# Nanobody design against a Clostridium YozE SAM-like domain-containing protein

The target is a YozE SAM-like domain-containing protein from Clostridium.

Target sequence: MNRIILVDEKTTFRQWIVKSYLDNNPRGDLARDVLKDVNFPNTHDYSEMVDYLRYKKACKEAMDVFRSSYRTFAKLKGLD

Starting nanobody, numbered sequentially along the chain: QVQLQESGGGLVQPGGSLRLSCSASGSTSGIVLMGWYRQALGKQRELVANIFRSGHINYIDSVKGRFTISRDNAKNMVYLQMNSLKPEDTAVYFCNAVSLNLSEDVEIKYYWGQGTQVTVSS

All structures and outcomes here come from computed predictions, and no affinity is measured.

## 1. H56I

The first mutant swaps H56, a CDR2 residue of the nanobody that rests against R32 in a target helix, for isoleucine. H56I is predicted to match its parent, the starting design, which stays in place.

I56 still lies against target R32, while nanobody F52 loses touch with target L35. The imidazole ring seems to supply nothing that a plain hydrocarbon side chain cannot.

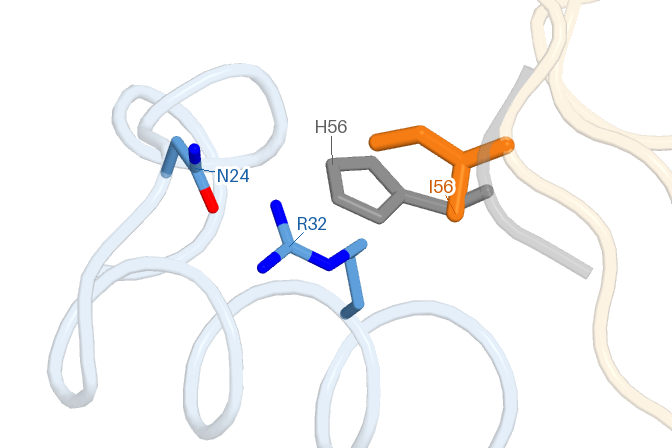
H56I near target N24 and R32, with the old side chain in gray, the new one in orange and target residues in blue. Throughout, dashed lines are the polar contacts of just the one model drawn; the text counts only contacts that most of the models share.

## 2. N58D

Nanobody N58, also in CDR2, makes no consistent contact with the target. Swapping it for aspartate leaves the nanobody a stronger predicted binder, and this mutant becomes the parent.

D58 forms a salt bridge with K36 on a target helix, and nanobody L100 picks up a contact with target V18. Aspartate is about the size of asparagine, so the gain probably comes from placing a negative charge near the lysine without adding bulk.

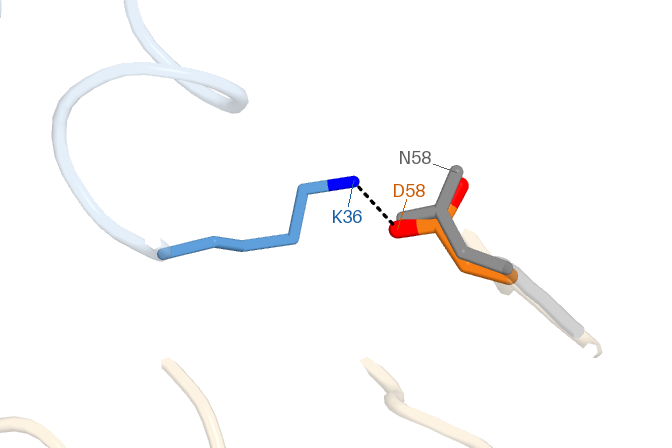
N58D beside target K36.

## 3. L33W

In CDR1, nanobody L33 lies against target K36. If it is swapped for tryptophan, the nanobody is expected to bind far less strongly. The parent keeps L33.

The mutant has no reliably modelled binding position, so its contacts cannot be read. A plausible explanation is that the large indole ring does not fit where leucine meets the lysine.

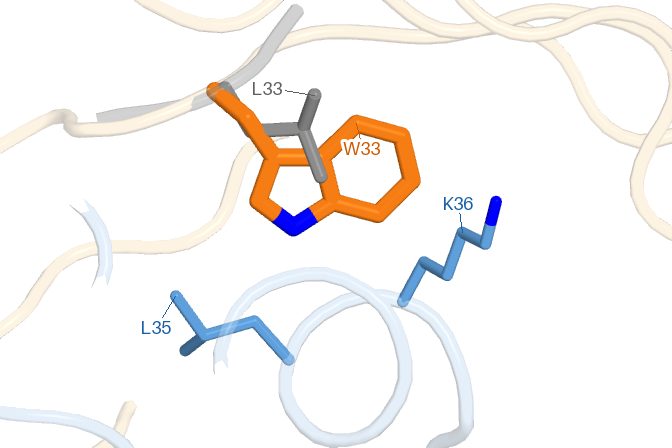
L33W with target L35 and K36.

## 4. Y110R

Nanobody Y110 in CDR3 hydrogen-bonds to target R14 and to the backbone of target L35, and it touches V38 in a target loop. With Y110R, predicted target engagement is reduced relative to the parent, and the swap is dropped.

R110 keeps the backbone bond and the V38 contact, but the bond to R14 gives way to two positive charges close together. Repulsion may contribute, as may the replacement of a flat, rigid ring with a flexible chain.

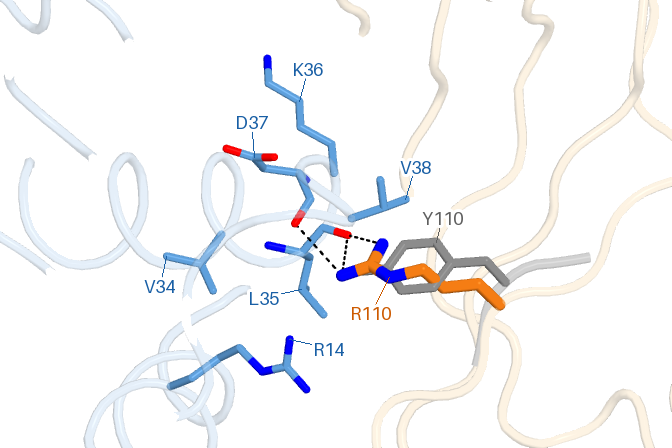
Y110R among target R14, V34, L35, K36, D37 and V38.

## 5. L100Y

This mutant puts tyrosine at nanobody L100, a CDR3 residue that sits against target V18 and Y21. The swap is predicted to hurt binding, so the leucine stays.

Y100 touches V18 but no longer Y21. Nanobody V106 loses both its backbone hydrogen bond and its packing with target Q15, and nanobody I108 parts from target R14, while framework residue L47 gains a contact with target K36. The larger ring seems to shift how CDR3 sits on the target.

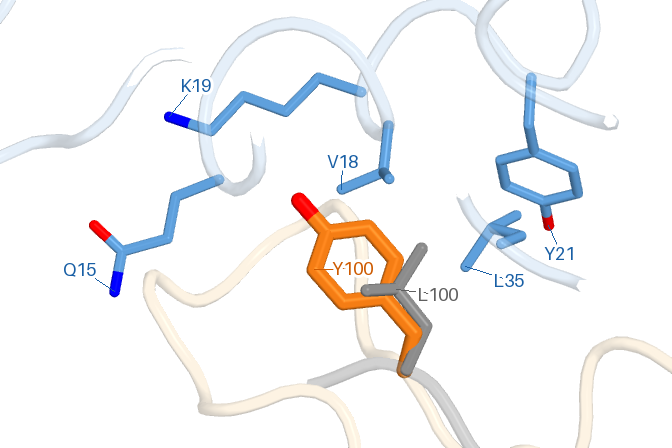
L100Y with target Q15, V18, K19, Y21 and L35.

## 6. Y110F

Y110F removes only the hydroxyl from the nanobody tyrosine that bonds to target R14 and the L35 backbone and touches V38. In the prediction this mutant stands about level with the parent, which keeps Y110.

Both hydrogen bonds disappear, and F110 lies against target K36, D37 and V38. Nanobody V32 and V98 gain contacts with target L35, while nanobody L100 loses target V18. The ring appears to matter more than the hydroxyl, with new packing perhaps making up for the lost bonds.

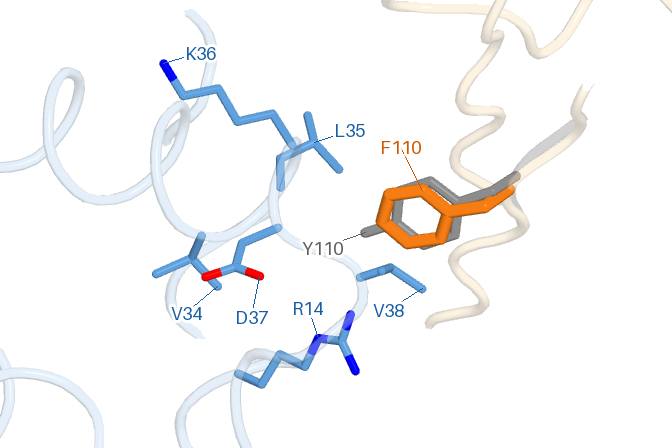
Y110F among target R14, V34, L35, K36, D37 and V38.

## 7. L100R

Here arginine replaces nanobody L100, the CDR3 leucine that touches target V18 and Y21. L100R leaves the nanobody a much weaker predicted binder, and it is not kept.

No dependable bound arrangement emerges. Arginine would bring a long, charged side chain to a largely nonpolar patch, with target K19 nearby. Taken with L100Y, this suggests that the site prefers a compact hydrophobic residue.

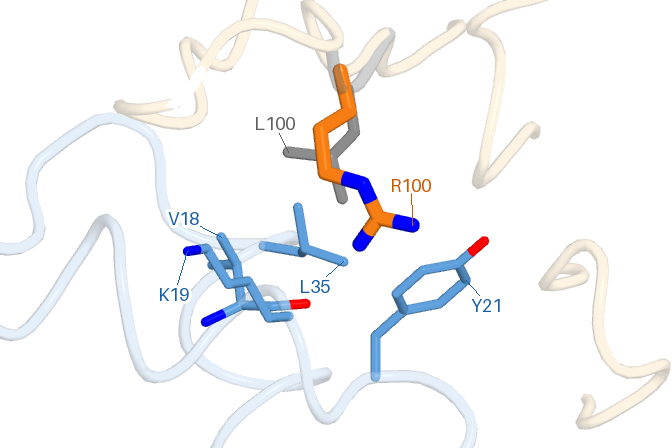
L100R laid onto the parent's pose, with target V18, K19, Y21 and L35.

## 8. V32H

Nanobody V32 in CDR1 contacts Y21 in a target loop. If histidine takes its place, the nanobody is expected to bind far more weakly. The parent retains valine.

The model cannot place this mutant on the target with confidence. Histidine is larger and more polar than valine, and either property could be a poor match for the surface around target Y21 and L35.

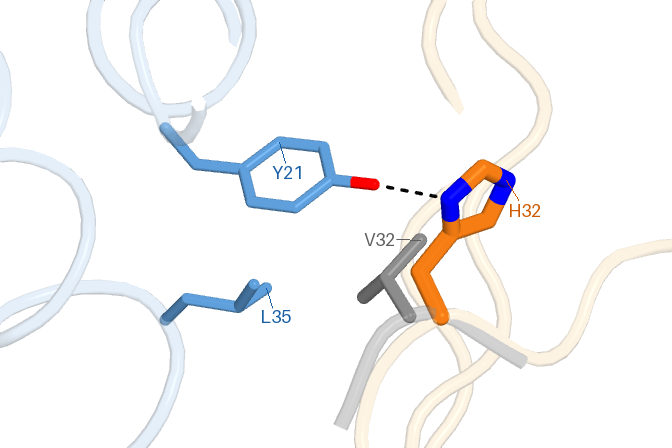
V32H with target Y21 and L35.

## 9. I108L

Nanobody I108 in CDR3 rests against target R14, V18 and L35, all in helices. The computed effect of I108L is a drop in target engagement relative to the parent, so isoleucine stays.

The mutant's placement is uncertain, leaving no contacts to explain the drop. The two residues are isomers of similar hydrophobicity, which points to shape. Isoleucine branches closer to the backbone, and that may suit this surface or help hold CDR3 in position.

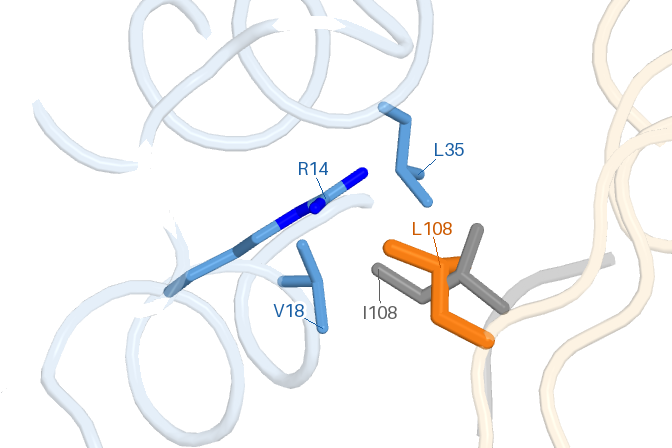
I108L with target R14, V18 and L35.

## 10. H56N

This mutant swaps nanobody H56, which leans on target R32, for the smaller asparagine. The change is predicted to make little difference to binding, and the parent keeps histidine.

N56 only grazes R32, and nanobody L100 loses its contact with target V18. Since histidine, isoleucine and asparagine all fare alike, packing at position 56 probably contributes little.

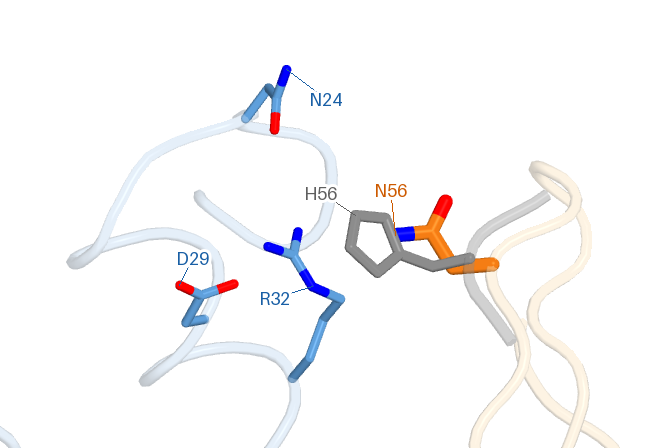
H56N near target N24, D29 and R32.

## 11. Y110Q

Y110Q puts a neutral amide in place of the nanobody tyrosine that engages target R14, L35 and V38. The mutant is predicted to fall far short of the parent and is set aside.

It yields no trustworthy model of the complex. Glutamine can form hydrogen bonds but has no ring, whereas the tolerated phenylalanine has a ring and no polar group. The comparison suggests that a broad aromatic surface is what position 110 needs most.

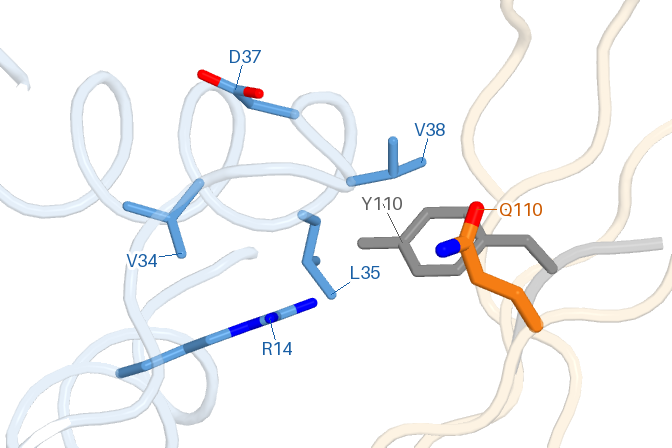
Y110Q among target R14, V34, L35, D37 and V38.

## 12. N50D

Nanobody N50 in CDR2 makes only glancing contact with target K36. N50D leaves the nanobody a better predicted binder, and the new parent carries N50D+N58D.

D50 both packs against K36 and forms a salt bridge with it, giving that lysine a second acidic partner alongside nanobody D58. Nanobody F52 gains target Y21 and nanobody V98 gains target L35, while the L100 contact with target V18 and the I108 contact with target R14 are lost. The added charge pairing is the likeliest source of the improvement.

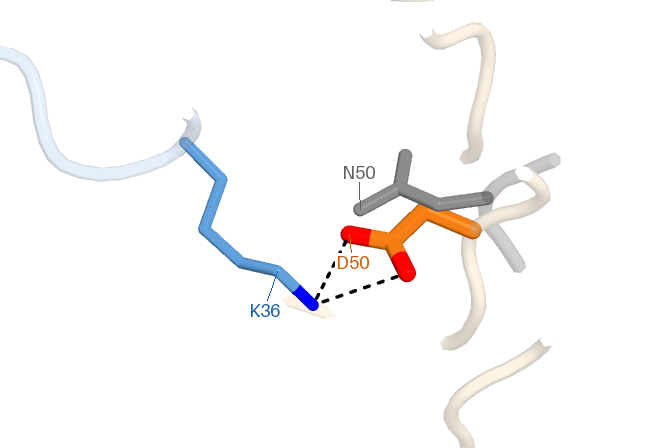
N50D beside target K36.

## 13. R53D

Nanobody R53 in CDR2 has no lasting contact with the target. If its charge is reversed by R53D, the nanobody is expected to bind more strongly. The parent becomes N50D+R53D+N58D.

D53 hydrogen-bonds to target Y21 and packs against it, and nanobody F52 adds a contact with target K36. The short carboxylate seems better placed than arginine to engage the tyrosine. Removing a positive charge may also help on a target face rich in lysine and arginine, though this one swap cannot separate the two effects.

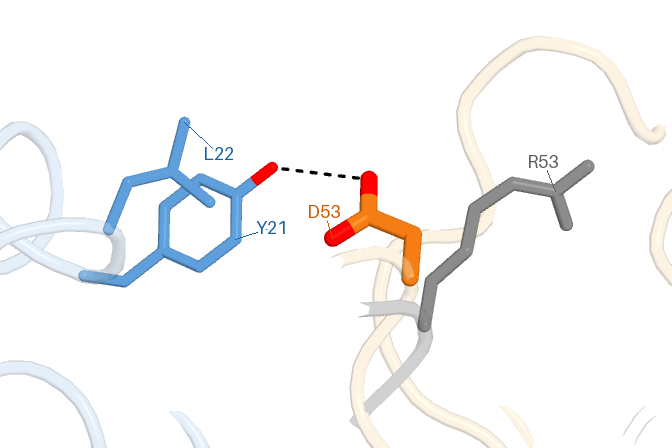
R53D with target Y21 and L22.

## 14. H56I

H56I is now made in the parent with three new aspartates, where nanobody H56 still touches target R32. Predicted target engagement is comparable to the parent's, and the swap is not carried forward.

I56 preserves the R32 contact, and nanobody V106 gains a backbone hydrogen bond to target Q15 without a clear overall benefit. Position 56 appears just as tolerant in the more acidic CDR2.

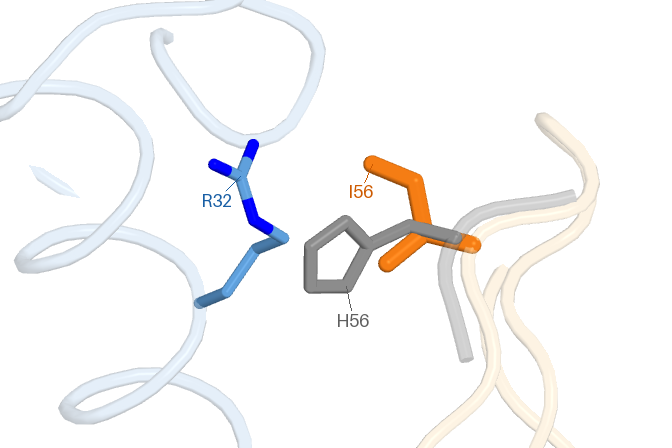
H56I beside target R32.

## 15. Y110R

Y110R is also made in this parent, whose Y110 still bonds to target R14 and the L35 backbone and touches V38. The swap is again predicted to hurt binding, and tyrosine stays.

R110 holds on to the backbone bond and V38 but loses the bond to R14. New contacts from nanobody L100 to target L35 and from nanobody L102 to target K19 do not make up the difference. No close pairing of like charges appears this time, so the missing ring is a more consistent explanation than repulsion alone.

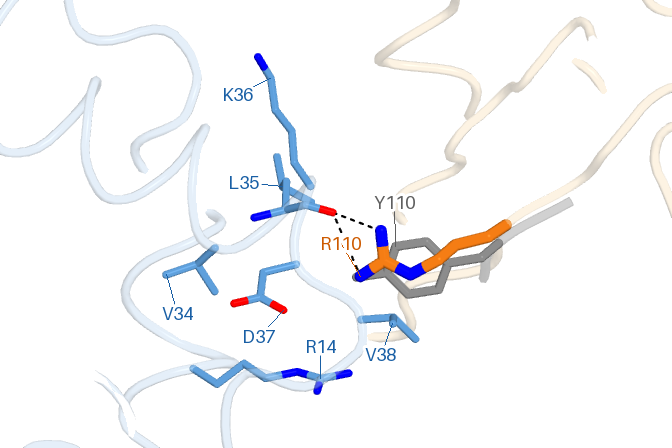
Y110R among target R14, V34, L35, K36, D37 and V38.

## 16. E104G

Nanobody E104 in CDR3 does not regularly touch the target. Swapping it for glycine leaves the nanobody an about equally good predicted binder, and the parent is unchanged.

G104 makes no consistent contact either. Losing this negative charge has little effect, which suggests that the added aspartates help through their placement more than through net charge.

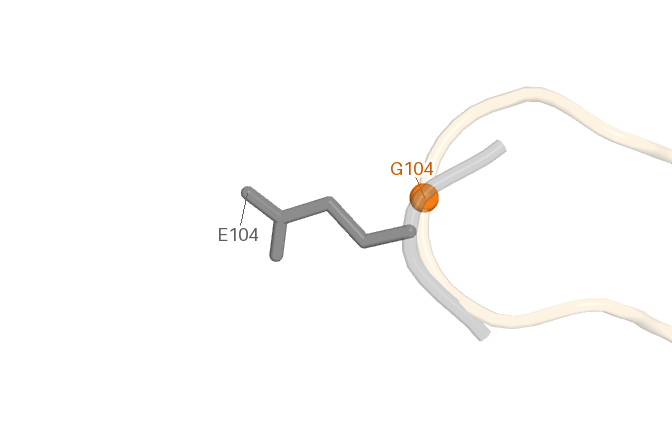
E104G, with no target residue close enough to be drawn.

## What the predictions favor for this target

The best design is N50D+R53D+N58D. It is predicted to bind far better than the starting nanobody, and its interface is modelled with moderate confidence.

Final sequence: QVQLQESGGGLVQPGGSLRLSCSASGSTSGIVLMGWYRQALGKQRELVADIFDSGHIDYIDSVKGRFTISRDNAKNMVYLQMNSLKPEDTAVYFCNAVSLNLSEDVEIKYYWGQGTQVTVSS

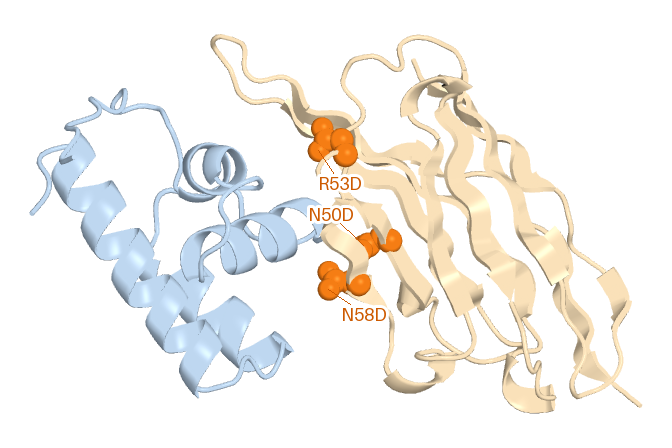
The whole final complex, with the target in pale blue, the nanobody in pale orange and the side chains that differ from the start as orange spheres.

The predictions favor short acidic side chains in CDR2, each with a specific partner. Nanobody D50 and D58 form salt bridges with target K36, and D53 hydrogen-bonds to target Y21. Nanobody F52 spans target Y21, R32, L35 and K36, although no mutant tests it.

Around target V18, Y21, L35 and the side chain of K36, the predictions favor the existing aliphatic residues of the nanobody: V32, L33, L100 and I108. Nanobody V98 on target L35 and V106 on target Q15 add untested packing. Position 110 calls for an aromatic ring beside target V38, with tyrosine and phenylalanine about equal. Positions 56 and 104 tolerate the swaps tried but gain nothing from them.

The changes to avoid, by these predictions, are larger or more polar side chains at nanobody positions 32, 33 and 100, a shift in branching at 108, and arginine or glutamine in place of the ring at 110.